Side-chain replacements in an antibody Fv modelled against a DUF3224 protein

The target, a DUF3224 domain-containing protein from Actinomycetes: MTNTFTMRTWDEKVVSGPEDGPRYAHAHATFTYSGLIEGESACDYLLYYPGEGYTGSPQTAPGFERIEGSVDGRKGSFVIRHDVAYGADGIRGTFTVVEGSGTGELAGLSGTGTIGGVSETVNYTFDHRL

The starting Fv: VH: QVQLQESGPGLVAPSQSLSITCTVSGFSSDVLFINWVRQPPGKGLEWLGMILFGDGSAYNSALKSRLSISKDNSKSQVFLKMNSLHTDDTARYYCAREVSIDKQYWGQGTTLTVSS VL: DIVLTQSPASLSASVGETVTITCRASGNINDLVAWYQQKQGKSPQLLVYYSDDLVDGVPSRFSGSGSGTQYSLKINSLQPEDFGSYYCQHVNFFSTTFGGGTKLEIK

Modelled complex:
């Protein structure tokens, strides 16, 4: 079983600062999950760009993502909090389930994971507990 | 199935501008990770740039001053624009999509000739 | 910017021979190396990613290796369909670069 998610939509707007300099952007993204997690999600990031474009240092983008579907066959929804970094070797990040966010069969879900990838399909790990 | 199709003017005079369109079909996402690559006749591959998520773009630094890459998600199209053409820009121009690191799709390419 | 120096630029070999193409990077590229085959008149096709992982359907006579700044593509027991051009590529999220290419011709 390969644990992946794929971007479906990405809507990004500068919310503070100039378009061609240091700025913050809000990104609203949607993803489709396969593997241990199956379902659809919406994620909201706050992105920091220290200068023009995607300059050479990795950036950390905090985000909250609501996932609806299943974990290991158990149905419900949950929220993860994560940090994403962009860098020379792609997207990397970690995430943690927001305590108390699970619904349905996922009530009480906790856990942590990682993400990584260099393309629109991103690999993840998820070490969870119910 | 993902398919990519390049279309462009074929022949352009020096000093003029180029616009090539990549039309993408067969995928369920509106995020377009499209790279532009060119290949002069008998020569190697040269990466030109890419569209990123959102509306951002990254460019080959040697060509950045002459290039612009943009997209129209509603049409599933990505555009390569290049100004101040010279005969050295004669090449086959490809668009390519990297769905995952092990899965890529390339168009067949479109030939641009820059000649008086 | 990373520069890839690919060698040899051209290579003649017979069916059944083993050949090796090399790709040297101007700095450490952390196994983010891909190899492509391009037959005349066709688009490039990915063979190898992450330095040594074969794309599904690529014959096992192809293999990639290397680390750091030095990478290689090896083709064991050449077949008639293997001749064409080969490119190494450094892949990163915000840019990419190709080696100069190797033209593999059958004797």
């Amino acid at each position: 079983m390969t644990n992946t998610f794929t971007m479906r939509t990405w809507d990004e707007k500068v919310v503070s600062g100039p378009e061609d300099g240091p700025r913050y952007a809000h990104a609203h993204a949607t993803f489709t999950y396969s593997g241990l997690i199956e379902g659809e999600s919406a994620c909201d990031y706050l992105l920091y760009y220290p200068g023009e474009g995607y300059t050479g240092s990795p950036q950390t983008a905090p985000g909250f993502e609501r996932i609806e579907g299943s974990v290991d066959g158990r149905k419900g929804s949950f929220v993860i909090r994560h940090d994403v970094a962009y860098g020379a070797d792609g997207i990397r990040g970690t995430f943690t389930v927001v305590e108390g966010s699970g619904t349905g069969e996922l009530a009480g879900l906790s856990g942590t994971g990682t993400i990584g990838g260099v393309s629109e399909t991103v690999n993840y790990t998820f070490d969870h507990r119910l | 199935q993902v398919q990519l199709q390049e279309s462009g003017p074929g022949l352009v005079a020096p000093s003029q501008s180029l616009s090539i369109t990549c039309t993408v079909s067969g995928f369920s996402s509106d995020v377009l990770f499209i790279n532009w690559v060119r290949q002069p006749p008998g020569k190697g591959l040269e990466w030109l740039g890419m569209i990123l998520f959102g509306d951002g773009s990254a460019y080959n630094s040697a060509l950045k001053s002459r290039l612009s890459i943009s997209k129209d998600n509603s049409k599933s199209q990505v555009f390569l624009k290049m100004n101040s053409l010279h005969t050295d820009d004669t090449a086959r121009y490809y668009c390519a999509r990297e769905v995952s690191i092990d899965k890529q799709y390339w168009g067949q390419g479109t030939t641009l000739t820059v000649s008086s | 910017d990373i520069v890839l120096t690919q060698s040899p630029a051209s290579l003649s070999a017979s069916v059944g021979e083993t050949v090796t193409i090399t790709c040297r990077a101007s700095g450490n590229i952390n196994d983010l190396v891909a190899w492509y085959q391009q037959k005349q008149g066709k688009s490039p096709q990915l063979l190898v990613y992450y330095s040594d992982d074969l794309v599904d359907g690529v014959p096992s006579r192809f293999s990639g290796s290397g680390s750091g700044t030095q990478y290689s593509l090896k083709i064991n027991s050449l077949q008639p369909e293997d001749f064409g051009s080969y490119y190494c590529q450094h892949v990163n999220f915000f840019s990419t670069t190709f080696g100069g290419g190797t033209k593999l011709e059958i004797k």

The site comprises target strand residues, including Met7 to Trp10 and Thr121, and loops bearing Tyr54, Gly87 to Gly90 and Val118 to Glu120. Numbering is sequential along each chain; binder residues are marked VH or VL, and unmarked residues belong to the target. Nothing here is measured: all structures and outcomes are computed. Each trial is compared with the parent sequence, the best design so far.

Trial 1 introduces VH S29R and VL F93L, together a neutral change for predicted binding. VH Arg29 keeps the serine's contact with Arg8, reaches Thr6 and forms a salt bridge with Glu120. VL Leu93 stays against Gly90 and Ile91 but exchanges Val118 for Tyr86. The new contacts bring no net benefit, and the parent stands.

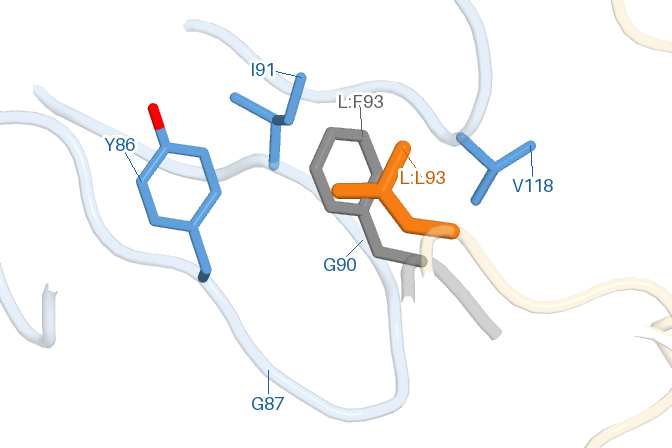
VL F93L near Tyr86, Gly90, Ile91 and Val118, with the old side chain gray, the new one orange and target residues blue. These views use one predicted model apiece and draw its polar contacts as dashes; a bond that most other predictions lack is treated as absent in the text.

Trial 2, VH G54D with VH S100P, is predicted to bind far more loosely than the parent sequence. In the parent, VH Gly54 grazes Trp10 and VH Ser100 rests on Thr121; the variant cannot be placed reliably. Proline may distort the neighbouring backbone, which hydrogen-bonds to Thr121, though the added charge could also contribute.

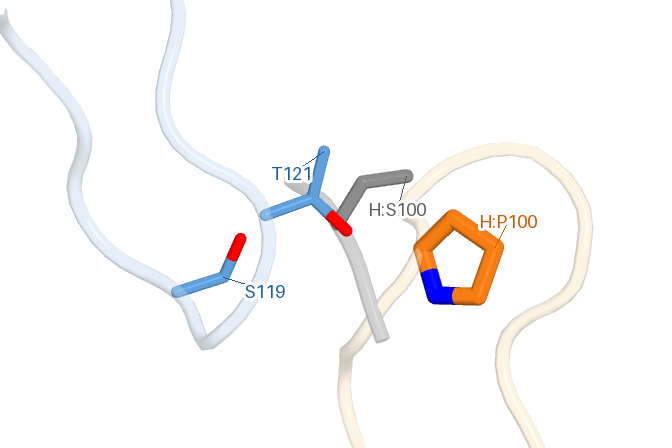
VH S100P near Ser119 and Thr121, laid onto the earlier design's pose.

For trial 3, VH D30L with VH F33L, the prediction is a large loss of affinity. VH Asp30 ordinarily pairs its backbone with that of Arg8 and lies against Thr9, while VH Phe33 covers Met7, Ser119 and Glu120. No dependable binding mode remains, perhaps because leucine supplies neither aspartate's polarity nor the ring's broad face.

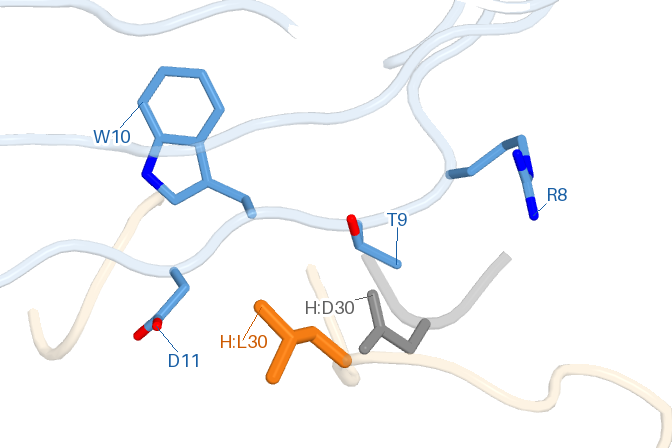
VH D30L beside Arg8, Thr9 and Trp10.

With VH E98Y, V99A and S100K in place in trial 4, modelled binding falls sharply. The original residues contact Ser119 and Thr121, with VH Val99 hydrogen-bonding to Thr121 through its backbone. The variant's position is uncertain. Valine favors an extended backbone more than alanine does, which may matter, but the three effects cannot be separated.

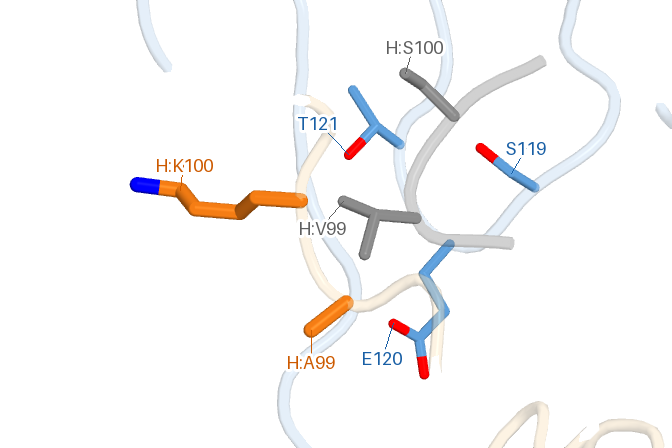
VH V99A and S100K beside Ser119, Glu120 and Thr121.

As a result of VH S29Y and F33N in trial 5, predicted affinity is lost, and no convincing complex forms. Since VH position 29 accommodates a long arginine beside Arg8, the likelier cause is the small, polar asparagine replacing the ring against Met7, Ser119 and Glu120.

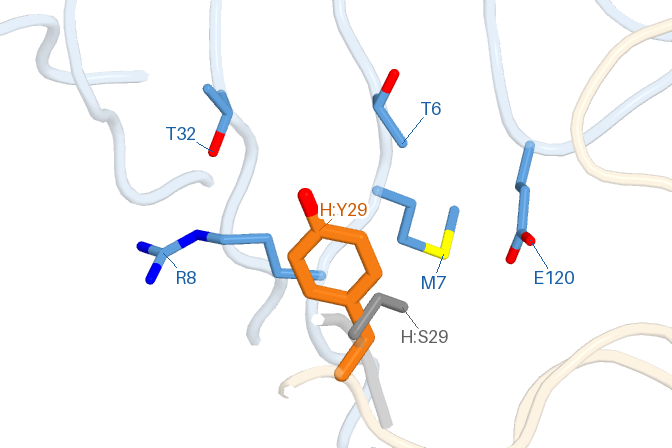
VH S29Y near Thr6, Arg8 and Glu120.

Trial 6 introduces VH G54Q and G56L, a neutral change for computed binding. Where the glycines only brush Trp10 and Tyr54, VH Gln54 lies against Trp10 and Glu12, and VH Leu56 against Tyr54 and Tyr86. VH Phe33 gains a backbone hydrogen bond to Glu120, but VH Leu52 loses Tyr54. There appears to be room here, with little reward for filling it, and neither replacement is kept.

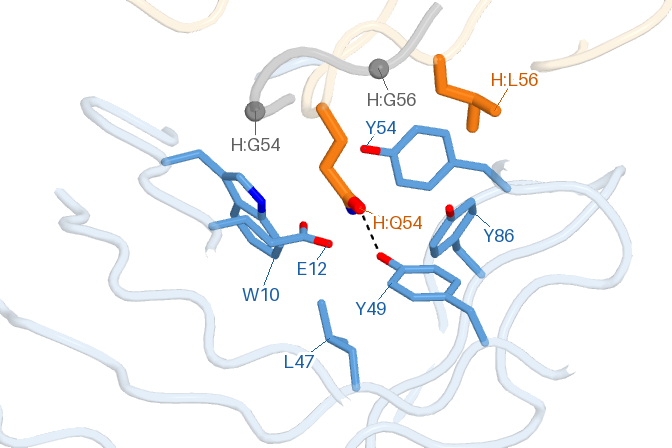
VH G54Q and G56L near Trp10, Glu12, Tyr54 and Tyr86.

Trial 7, VH D30E with VH V99S, is expected to bind much more weakly than the parent sequence, and has no trustworthy pose. Both original residues make backbone hydrogen bonds to target strands, at Arg8 and Thr121 respectively. Glutamate preserves the charge, so its extra length or the loss of valine's branching may disturb these pairings.

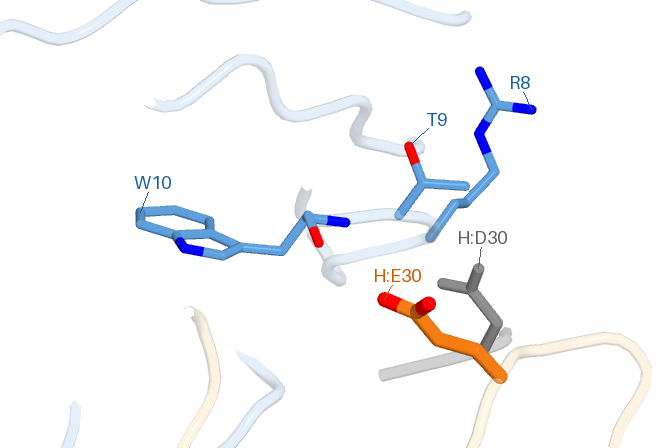
VH D30E beside Arg8, Thr9 and Trp10, laid onto the earlier design's pose.

For trial 8, VH D30Y with VH V31F, the predicted outcome is a large loss of affinity. VH Val31 makes no lasting target contact, but adjoins the residue paired with Arg8. Two bulky rings may crowd or reshape this loop, and the binder finds no settled position.

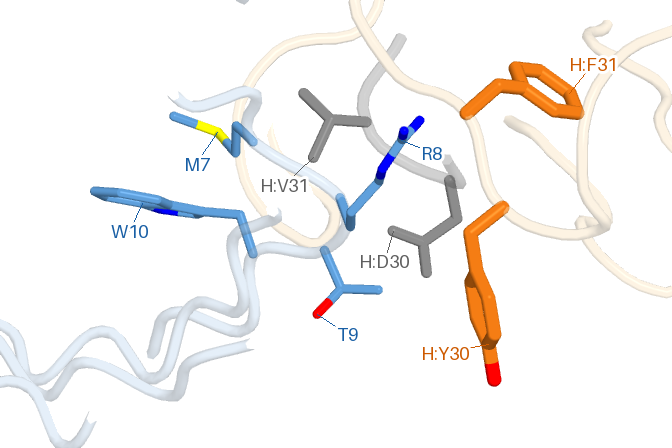
VH D30Y and V31F near Met7, Arg8, Thr9 and Trp10.

With VH F33R, VL N92D and VL F94P in place in trial 9, predicted binding falls. Two contacting rings are removed, including VL Phe94 against Tyr54, Tyr86 and Gly87, and a negative charge replaces the amide beside Ala88, close to Asp89. Any of these could explain the lack of a reliable complex.

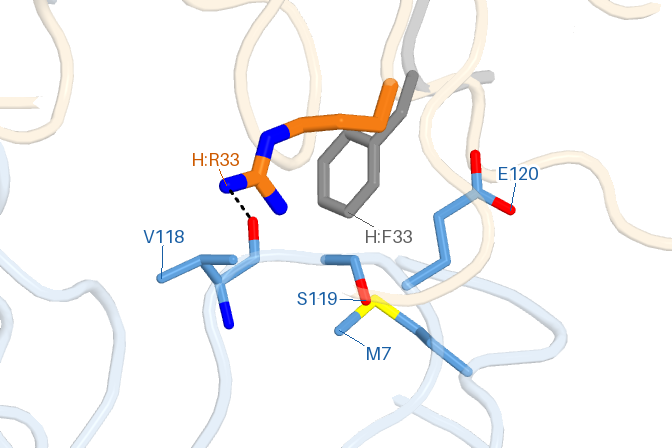
VH F33R near Met7, Ser119 and Glu120.

As a result of VH D30T and VL N92I in trial 10, much of the predicted affinity is lost. The original contacts with Arg8, Thr9 and Ala88 give way to an uncertain pose. Every variant so far lacking VH Asp30 fares much worse, suggesting that its short, acidic side chain matters, although it is never replaced alone.

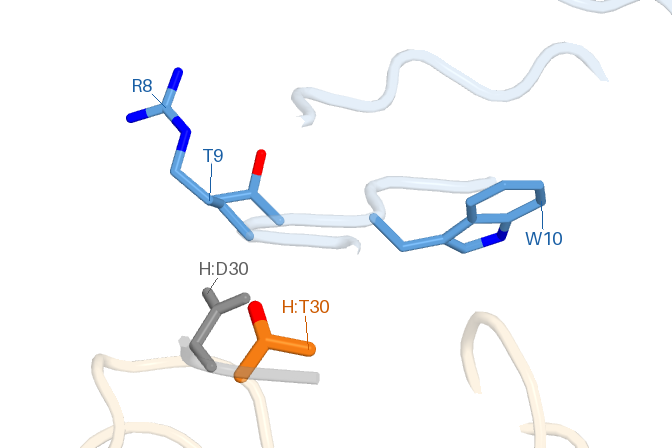
VH D30T beside Arg8, Thr9 and Trp10, laid onto the earlier design's pose.

Trial 11 introduces VH S29N and VL N92Y, a neutral change for modelled binding. VH Asn29 retains Arg8 and adds hydrogen bonds to Glu120 and the Met7 backbone, while VL Tyr92 meets Ala88 as asparagine does. Exposed hydrogen bonds often merely replace those made with water, which may explain the tie. The parent is retained.

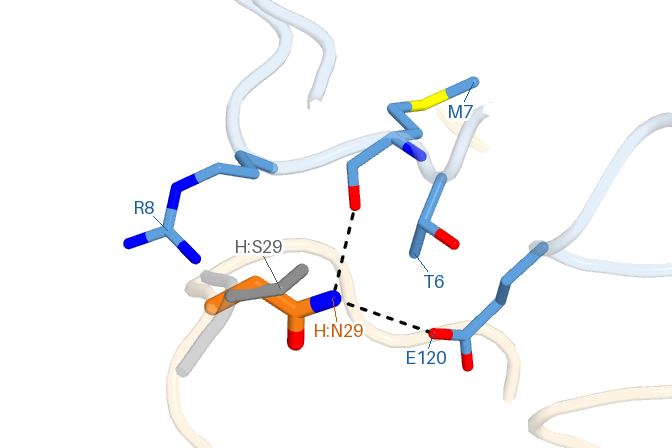
VH S29N near Met7, Arg8 and Glu120.

Trial 12, VH F53R with VL L32V and N92H, is predicted to bind far more loosely than the parent sequence, with no clear binding mode. VH Phe53 normally lies against Trp10 and Tyr86, and VL Leu32 against Asp89. Putting a charge into the aromatic patch is a plausible cause, though the VL replacements may share responsibility.

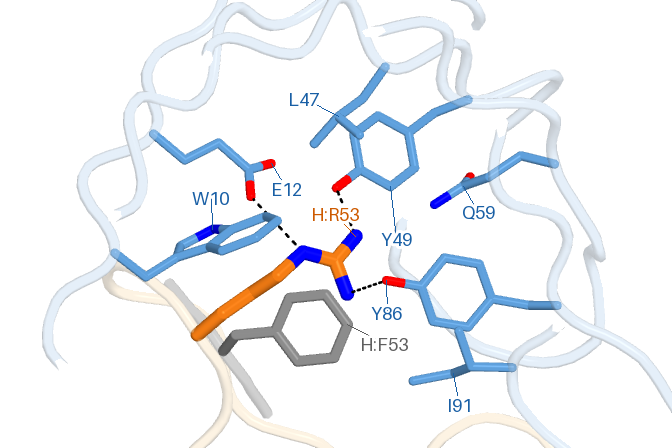
VH F53R near Trp10, Tyr86 and Ile91.

For trial 13, VH E98R with VL F93L, the predicted outcome is a gain of affinity. VH Glu98 rests on Ser119, whereas the arginine only skims Val118, Ser119 and Glu120. VL Leu93 preserves the contacts with Gly90, Ile91 and Val118, and VL Leu32 now also reaches Val118. Reversing the charge near Glu120 may relieve repulsion, though neither replacement is tested alone. Both enter the parent sequence.

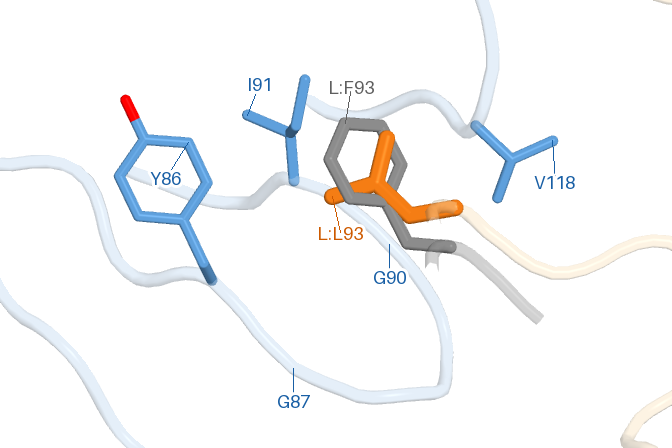
VL F93L near Gly90, Ile91 and Val118.

With VH I34V, L52I and Q104I in place in trial 14, predicted binding rises. VH Leu52 has no stable contact in the current parent, whereas isoleucine sets its branched hydrocarbon against Tyr54. VH Phe53 loses a contact with Met7. The other two positions stay clear of the target, so contacts cannot explain any contribution they make. All three are carried forward.

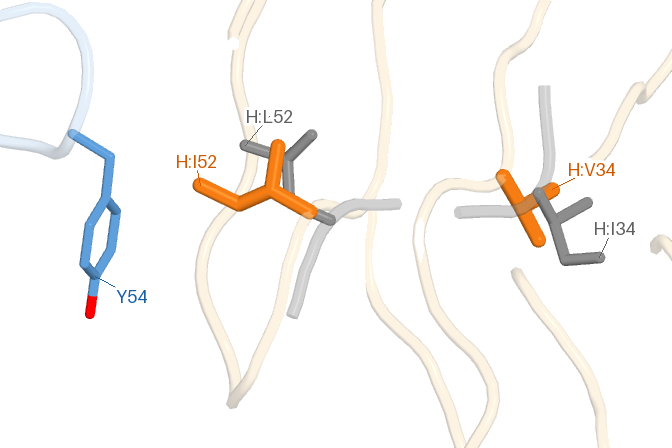
VH L52I and I34V, shown with Tyr54.

As a result of VL N30S and F94N in trial 15, computed affinity drops steeply. VL position 30 loses its faint contact with Asp89. VL Asn94 gives up the ring's contact with Tyr86, instead touching Tyr54 and hydrogen-bonding to its backbone, while VH Phe53 regains Met7. These gains apparently fail to repay the lost aromatic packing, and the variant is discarded.

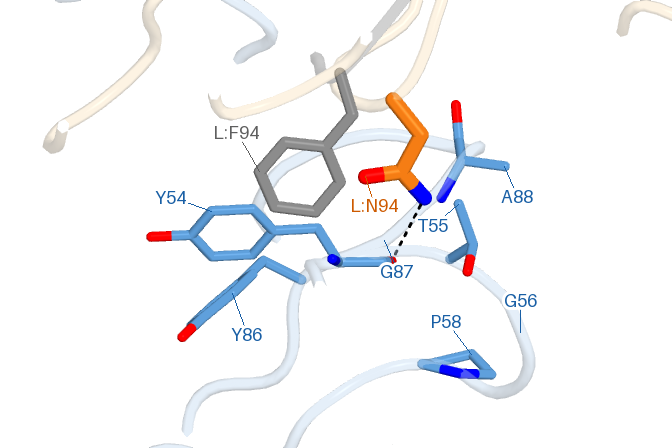
VL F94N near Tyr54 and Tyr86.

Trial 16 introduces VH L32V and I101M, an improvement for predicted binding. The smaller VH Val32 keeps Glu120 but releases Met7, which now meets VH Phe53 and no longer VH Phe33. Flexible VH Met101 lies on Val118, as isoleucine does. The fit may be easier, but the contacts offer no clear explanation. Both replacements are kept.

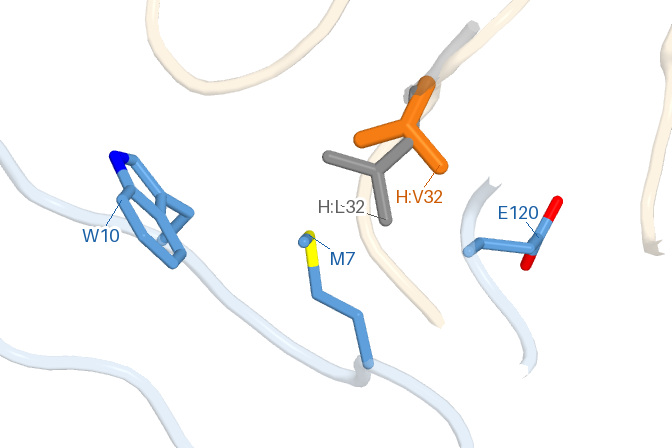
VH L32V near Met7, Trp10 and Glu120.

The best design combines VH L32V, I34V, L52I, E98R, I101M and Q104I with VL F93L. Its interface is modelled with confidence, and its predicted binding is far better than that of the starting Fv.

Its sequence: VH: QVQLQESGPGLVAPSQSLSITCTVSGFSSDVVFVNWVRQPPGKGLEWLGMIIFGDGSAYNSALKSRLSISKDNSKSQVFLKMNSLHTDDTARYYCARRVSMDKIYWGQGTTLTVSS VL: DIVLTQSPASLSASVGETVTITCRASGNINDLVAWYQQKQGKSPQLLVYYSDDLVDGVPSRFSGSGSGTQYSLKINSLQPEDFGSYYCQHVNLFSTTFGGGTKLEIK

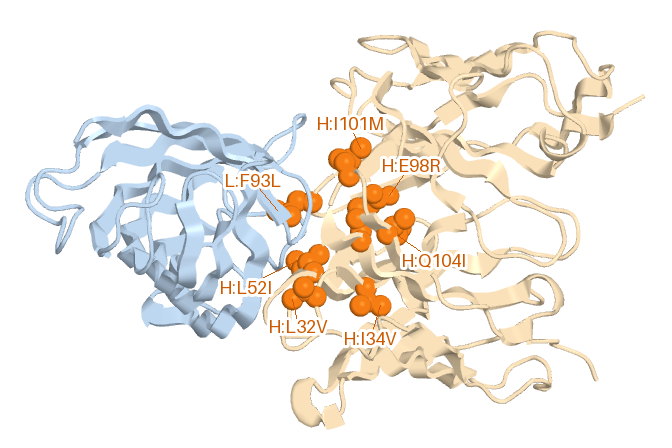
The final complex, with the target pale blue, the binder pale orange and side chains differing from the start as orange spheres.

The predictions favor a binder that pairs backbone with backbone at Arg8 and Thr121, through VH Asp30 and VH Val99. Around Glu120 they favor positive charge, with VH Arg97 forming a salt bridge and VH Arg98 alongside at Ser119. They also favor aromatic rings at VH position 33 against Ser119 and Glu120, VH position 53 against Met7 and Trp10, and VL position 94 against Tyr86. Aliphatic side chains suit VH position 52 against Tyr54, VH position 101 and VL position 32 against Val118, and VL position 93 against Tyr86 and Ile91.

Because the replacements come in groups, these individual roles remain inferences. The predictions argue against replacing VH Asp30 or VH Val99, putting proline at VH position 100, or exchanging the contacting rings for polar or charged residues. Extra contacts from VH positions 29, 54 and 56 are tolerated in some variants but bring no evident gain in predicted affinity.